The binder covers a broad, largely hydrophobic face of the Fiersviridae coat protein, made of β-strands and bordered by an arginine-bearing helix.

Target sequence: MAAITTLSLKNFATTEVDFIPSRIDAQTGIASYNTSASSYDERSNATISITLPKTNSTRVKVKGKVSIPVMDPVITTRRIDEVIATFEFSMPKNSTLGTRRDLRAYVADFLTDTVITKAVENFESPY

Starting binder: SNETFSVADLSREELVELFLEKMDEMLEVLDENPGADNDDEEIMRELMGNAGQMIAPFIQLMS

Here is the predicted structure of the unmutated complex.
């Protein structure tokens, strides 16, 4: 049985970062997490939502959003922008283990692909 | 108790397997509760917990 808990990850600098639950709304299926920076402007945010199948559907959706603040280079506690990633996993609730394993394998390979790394980190066109 | 779900020290292979494991667990909860909707607060909280534990290794793989 899973519970809504702090999610501990490691950033690129190899520092552990905790995403702490801040708002849990079972009615909408949305959980929000924040890092523990001293002011809200300095905090990264993650939201995770689940959408149950509607009538006559088997489709389940899990959505995620990660937002990282961009700080003012002079007033370093002032947030002036943000960098956002969003992603969605959509599958029938009756999908087979085999197809989910294929999905996992393709997604894992995609995430480590040099084209995606260059596009995100260096703003390079994949063509 | 200290309730932290950490993926910080997992290998790439462990992260991938954890992602799939948590997806499977989420789908099992749905299969066991076929009539569940958003008014079923306990079931929704369990599903949201599974989703967080599924997404954490995915976010870690991106970093």
């Amino acid at each position: 049985m899973a519970a809504i808990t702090t999610l501990s990850l490691k950033n690129f600098a190899t520092t552990e970062v905790d995403f702490i639950p801040s708002r849990i709304d079972a009615q909408t299926g949305i959980a929000s997490y924040n890092t523990s920076a001293s002011s809200y402007d300095e905090r990264s945010n993650a939201t995770i939502s689940i959408t149950l199948p509607k009538t006559n559907s088997t489709r389940v959706k899990v959505k995620g959003k990660v937002s990282i603040p961009v700080m003012d280079p002079v007033i370093t506690t002032r947030r002036i922008d943000e960098v956002i990633a969003t992603f969605e996993f959509s599958m029938p609730k009756n999908s087979t283990l085999g197809t989910r394993r294929d999905l996992r394998a393709y997604v894992a390979d995609f995430l480590t692909d040099t084209v995606i790394t260059k596009a995100v980190e260096n703003f390079e066109s994949p063509y | 108790s200290n309730e932290t779900f950490s993926v910080a020290d997992l290998s790439r292979e462990e992260l991938v397997e954890l992602f799939l494991e948590k997806m499977d667990e989420m789908l099992e909860v749905l299969d066991e509760n076929p009539g569940a909707d958003n008014d079923d607060e306990e079931i929704m909280r369990e599903l949201m917990g599974n989703a967080g534990q599924m997404i954490a290794p995915f976010i870690q793989l991106m970093s």

This 63-residue minibinder lays two helices across that face and pairs a short strand with the backbone of target T6 and S8. All structures and binding effects here are computed, and none has been tested experimentally. Each candidate adds substitutions to the working design, the best binder so far, and is compared with it.

## Candidate 1: D37E and A51P

D37E with A51P is predicted to strongly disfavor complex formation. Binder D37 only grazes target L52, as A51 does I48 and V62, and the candidate cannot be placed reliably. Proline may disrupt the second helix, though its effect is not isolated. Neither substitution is kept.

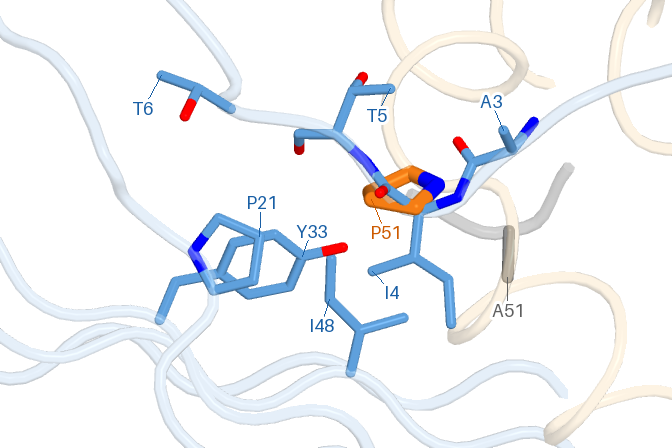
A51P overlaid on the earlier pose near target I4, Y33 and I48, with the old side chain gray, the new one orange and target residues blue. The close-ups each come from a single predicted structure, whose polar contacts are dashed; the text goes by what most predictions agree on, which may be fewer bonds.

## Candidate 2: A8K and S63Q

Under A8K and S63Q, predicted affinity moves upward. Binder K8 still rests against target L9, K10 and E16, losing a backbone hydrogen bond to S8 but gaining a salt bridge to E16. Where binder S63 only brushes target K10, the longer Q63 hydrogen-bonds to the K10 and F12 backbones and touches N11. Either could account for the gain, and both carry forward.

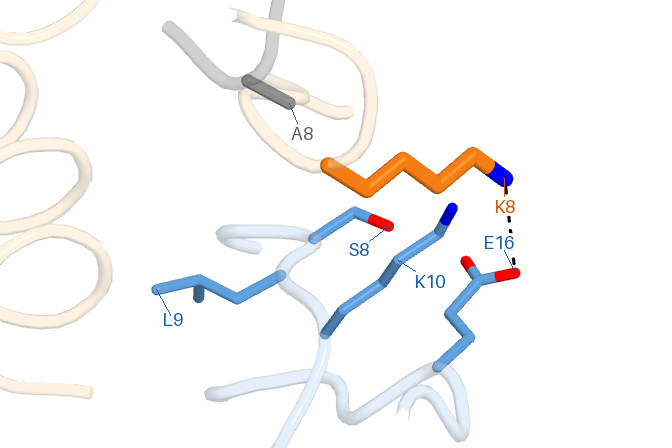
A8K beside target S8, L9, K10 and E16.

## Candidate 3: I55L

Calculations indicate that I55L strongly disfavors complex formation. Binder I55 sits against target I48, G64, K65 and F87, while the leucine version yields no dependable complex. The contacts do not explain so large an effect from so conservative a change. The working design stands.

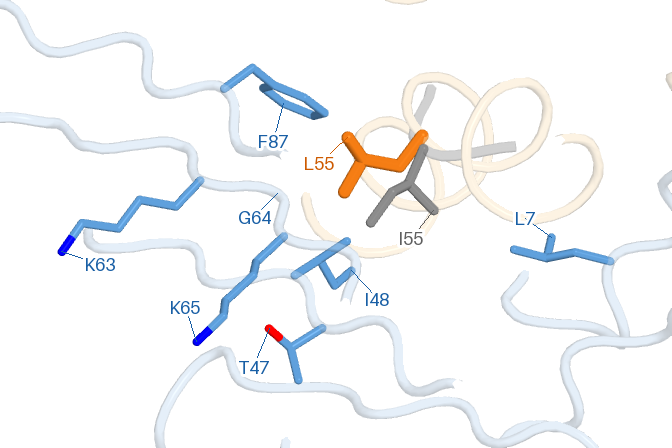
I55L overlaid on the earlier pose near target I48, G64, K65 and F87.

## Candidate 4: M23F

My read on M23F is a predicted gain in affinity. Binder M23 contacts target F89, L103, R104 and V107, of which F23 keeps F89 and R104. Elsewhere, binder F58 reaches target V66, and binder D31 trades a salt bridge with target R100 for contact with L97. A rigid aromatic ring may fit better between the target's sheet and helix. F23 is kept.

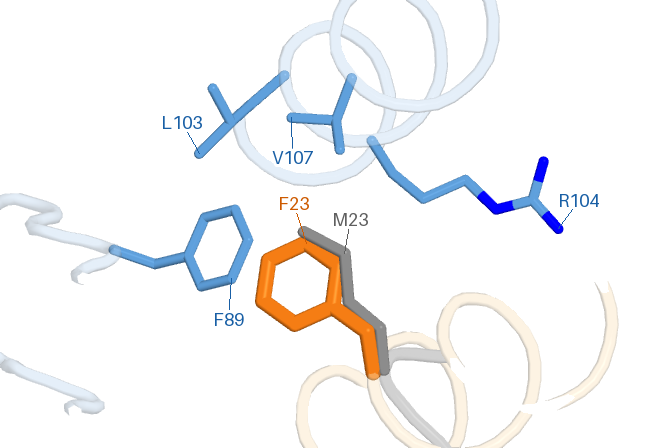
M23F among target F89, L103, R104 and V107.

## Candidate 5: E3I and K8R

For E3I with K8R, modeled binding is much lower. Binder E3 skims target T5 and T6, and binder K8 pairs with target E16. Arginine keeps the positive charge, and without a credible new complex the cause is unclear. Both are dropped.

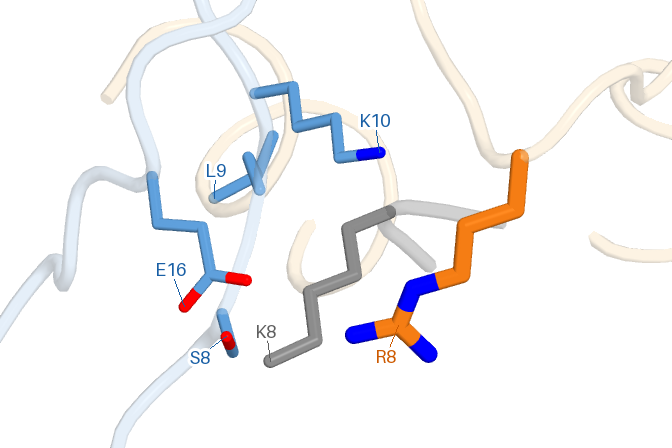
K8R overlaid on the earlier pose near target K10 and E16.

## Candidate 6: D37N

If D37N is made, binding is expected to suffer. Binder N37 still touches target K54 but loses the aspartate's salt bridge, which probably outweighs a new contact between binder N38 and target L52. D37 stays.

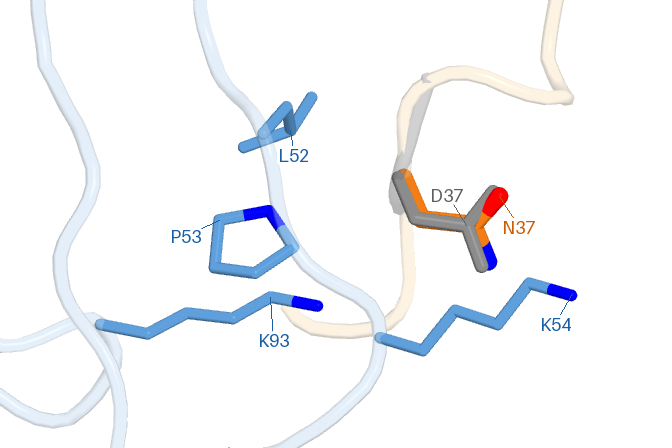
D37N near target L52, K54 and K93.

## Candidate 7: S6D and I55L

S6D with I55L is predicted to favor complex formation. Binder D6 settles against target S8, which the serine hardly reaches. Binder L55 keeps target I48 and G64 but exchanges K65 and F87 for L7 and Y33. Binder K8 swaps its salt bridge to target E16 for a hydrogen bond to S8.

Since I55L alone fares badly in candidate 3, its value seems to depend on D6, the F23 acquired since, or both. The pair joins the working design.

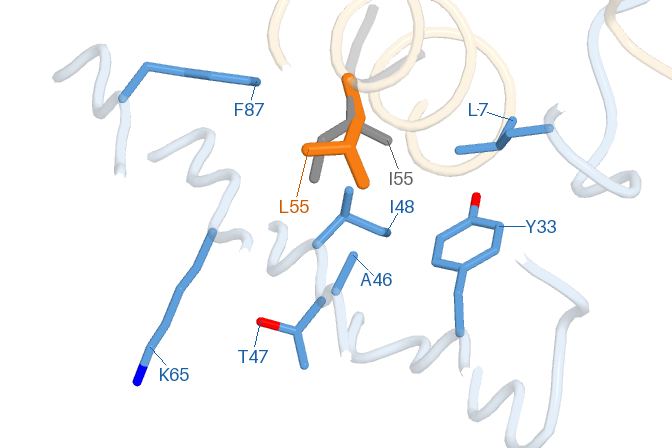
I55L among target L7, Y33, I48 and F87.

## Candidate 8: F19M and E41M

Under F19M and E41M, computed affinity falls sharply, with no reliable bound arrangement. Binder F19 nestles against target F87, F89 and L111, whereas binder E41 only grazes target A26. Losing the aromatic packing is a plausible cause, but the two effects are not separated. Neither is kept.

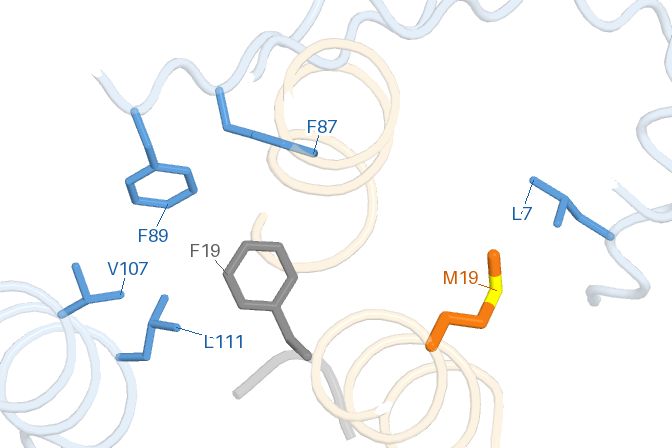
F19M overlaid on the earlier pose near target F87, F89 and L111.

## Candidate 9: D24N and P34L

Calculations indicate that D24N with P34L heavily disfavors complex formation, leaving the binder's placement uncertain. Binder D24 forms a salt bridge with target R104 that neutral asparagine cannot keep. Binder P34 scarcely meets target K93 but may shape its own loop. Either loss could matter, and both substitutions are dropped.

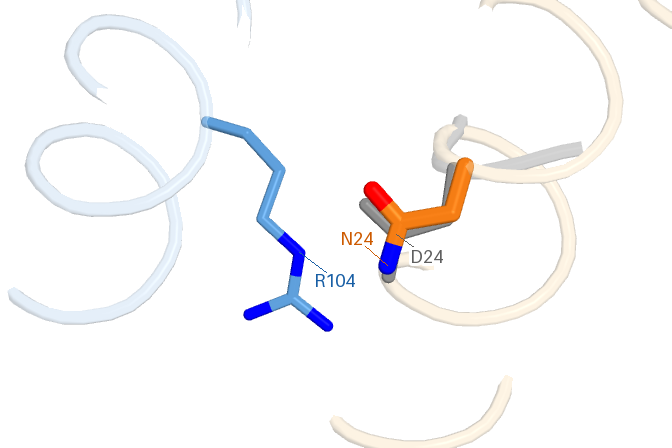
D24N overlaid on the earlier pose beside target R104.

## Candidate 10: E46D

My read on E46D is no real difference in predicted affinity. Both acids lie against target M1, and the aspartate adds a hydrogen bond to the target's A2 backbone without evident benefit. E46 stays.

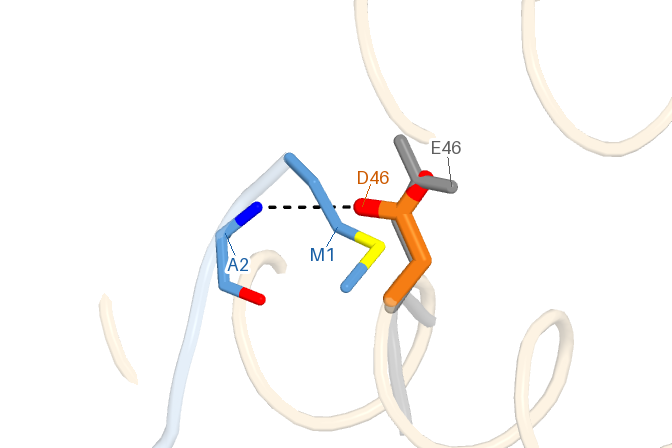
E46D beside target M1 and A2.

## Candidate 11: L20Q and M44L

For L20Q with M44L, predicted binding is far lower, and no trustworthy complex emerges. Binder L20 covers target V107, A108 and L111, while binder M44 meets target A26, I50 and L52. Polar glutamine probably suits the first patch poorly, though branching at position 44 may also cost. Neither carries forward.

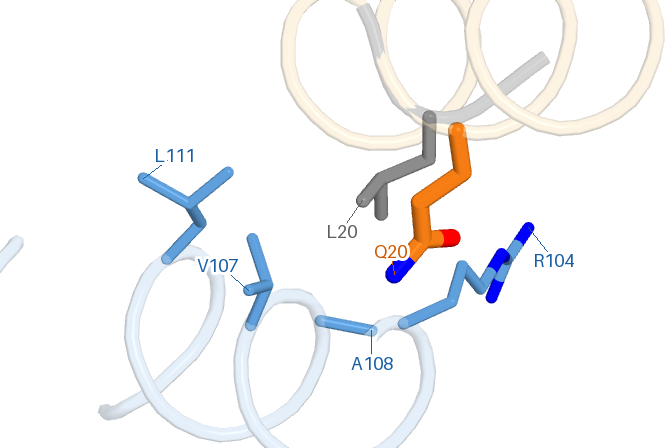
L20Q overlaid on the earlier pose near target V107, A108 and L111.

## Candidate 12: E46L and L61Y

If E46L and L61Y are made, binding is expected to be severely compromised. Binder E46 touches only target M1, and binder L61 has no consistent target partner. These sparse contacts do not explain why the candidate cannot be placed with confidence. Both are set aside.

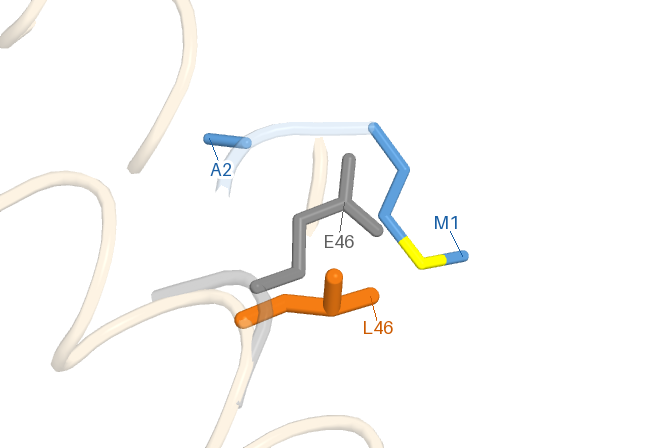
E46L overlaid on the earlier pose near target M1 and A2.

## Candidate 13: L27F and M44E

L27F with M44E is predicted to disfavor complex formation. Binder F27 keeps target M91 and R100 but loses R104, and binder E44 keeps target L52 but loses A26 and I50. Contacts also shift along the binder's first helix. Placing a charge on a nonpolar patch may be the cost, although the bulkier ring could contribute. The working design stands.

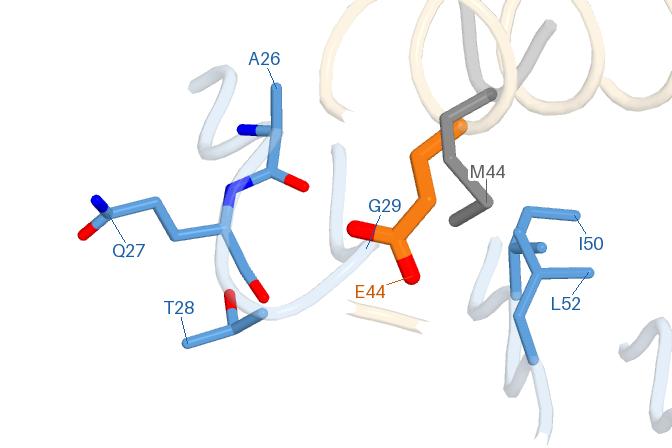
M44E near target A26, I50 and L52.

## Candidate 14: D9W

Under D9W, modeled affinity drops steeply, with no convincing bound structure. Binder D9 forms a salt bridge with target K10. Tryptophan removes that charge and adds bulk just past the paired strand, and either could be responsible. D9 stays.

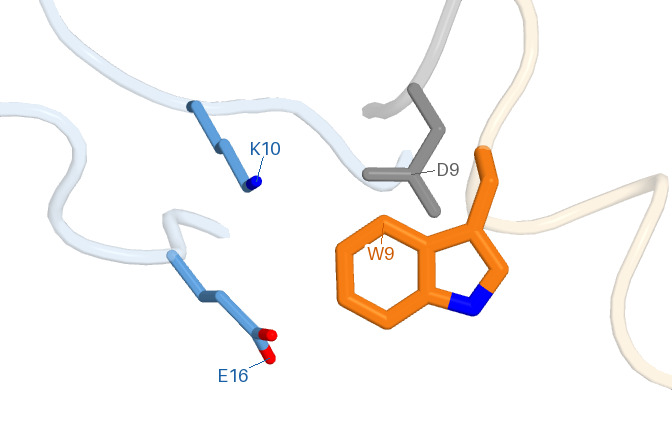
D9W overlaid on the earlier pose near target K10 and E16.

## Candidate 15: F23L

Calculations indicate that F23L strongly disfavors complex formation. Binder F23 now spans target F89, L103 and R104, and the leucine version gives no dependable placement. Since methionine also supports a modeled complex, the site may need more reach than branched leucine offers. F23 stays.

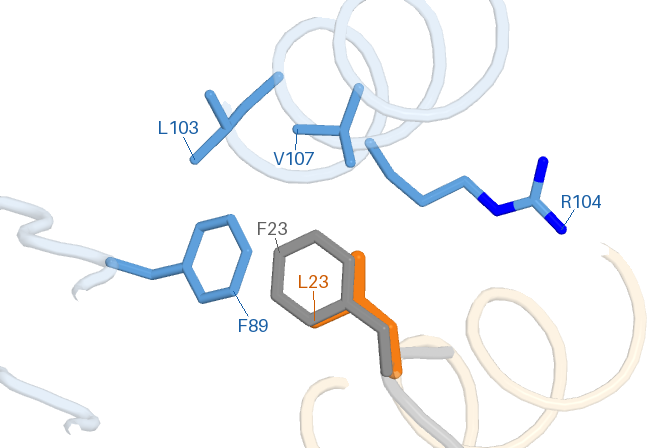
F23L overlaid on the earlier pose near target F89, L103 and R104.

## Candidate 16: A51V and I59W

My read on A51V with I59W is a predicted loss in affinity. Binder V51 adds target I50, V62 and F87 to the alanine's contact with I48. Binder W59 keeps target L9 and V66 but exchanges target F19 for I68. The wider contact brings no gain, perhaps because one or both larger side chains crowd the sheet. Neither is kept.

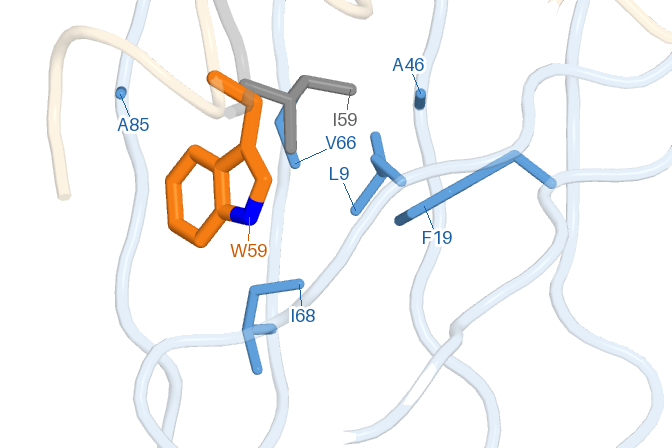
I59W among target L9, F19, V66 and I68.

## Candidate 17: E41W

For E41W, computed binding is much lower. Binder E41 merely brushes target A26, and the candidate has no reliable bound model, so the contacts leave this loss unexplained. E41 stays.

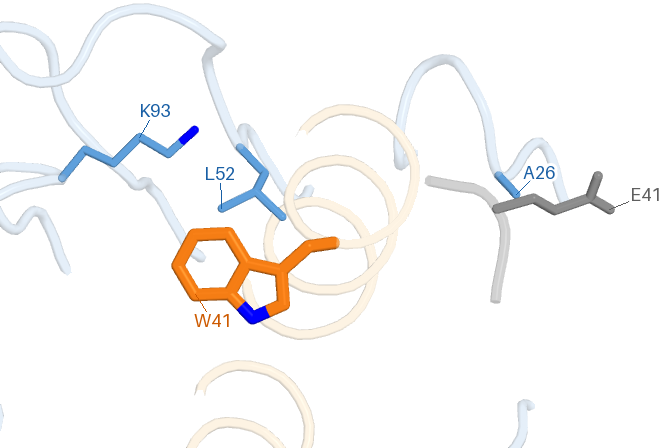
E41W overlaid on the earlier pose near target A26, L52 and K93.

## The resulting design

Candidate 7 is the best overall, carrying S6D, A8K, M23F, I55L and S63Q. It is predicted to bind far better than the starting binder, and its interface is modeled with confidence.

Final binder: SNETFDVKDLSREELVELFLEKFDEMLEVLDENPGADNDDEEIMRELMGNAGQMLAPFIQLMQ

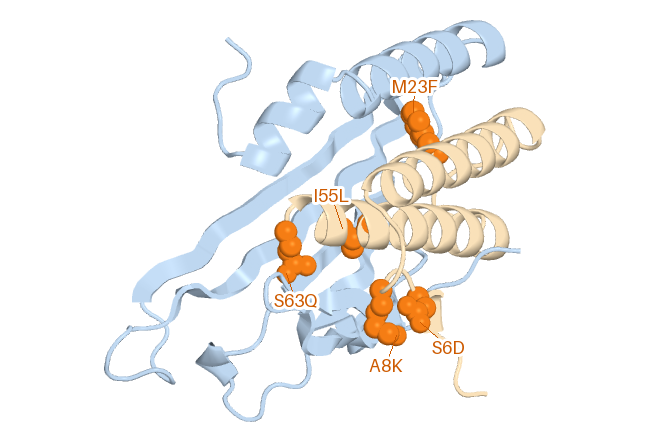
The whole final complex, with the target pale blue, the binder pale orange and side chains that differ from the start as orange spheres.

## What this target wants

The predictions favor a closely fitted hydrophobic center. On the binder's first helix, that means aromatic F19 and F23 against target F89, and nonpolar L20 against target V107, A108 and L111. Position 23 has the clearest support, from single substitutions. On the second helix, binder M44, M48, A51, L55, F58 and I59 cover the target's sheet, with leucine at 55 favored only in the design that also has D6 and F23.

At the rim, the models favor keeping the backbone pairing of binder F5 and V7 with the target strand, and acids at binder positions 9, 24 and 37 opposite target K10, R104 and K54, respectively. Binder K8 and Q63 supply longer polar side chains and are supported only as a pair.

The predictions argue against leucine at binder position 23, asparagine at 37 and tryptophan at 9 or 41. Paired substitutions suggest, less firmly, avoiding proline at 51, polar residues at 20 or 44, and extra bulk at 51 and 59. As binder E41 shows, slight contact does not make a position safe to change.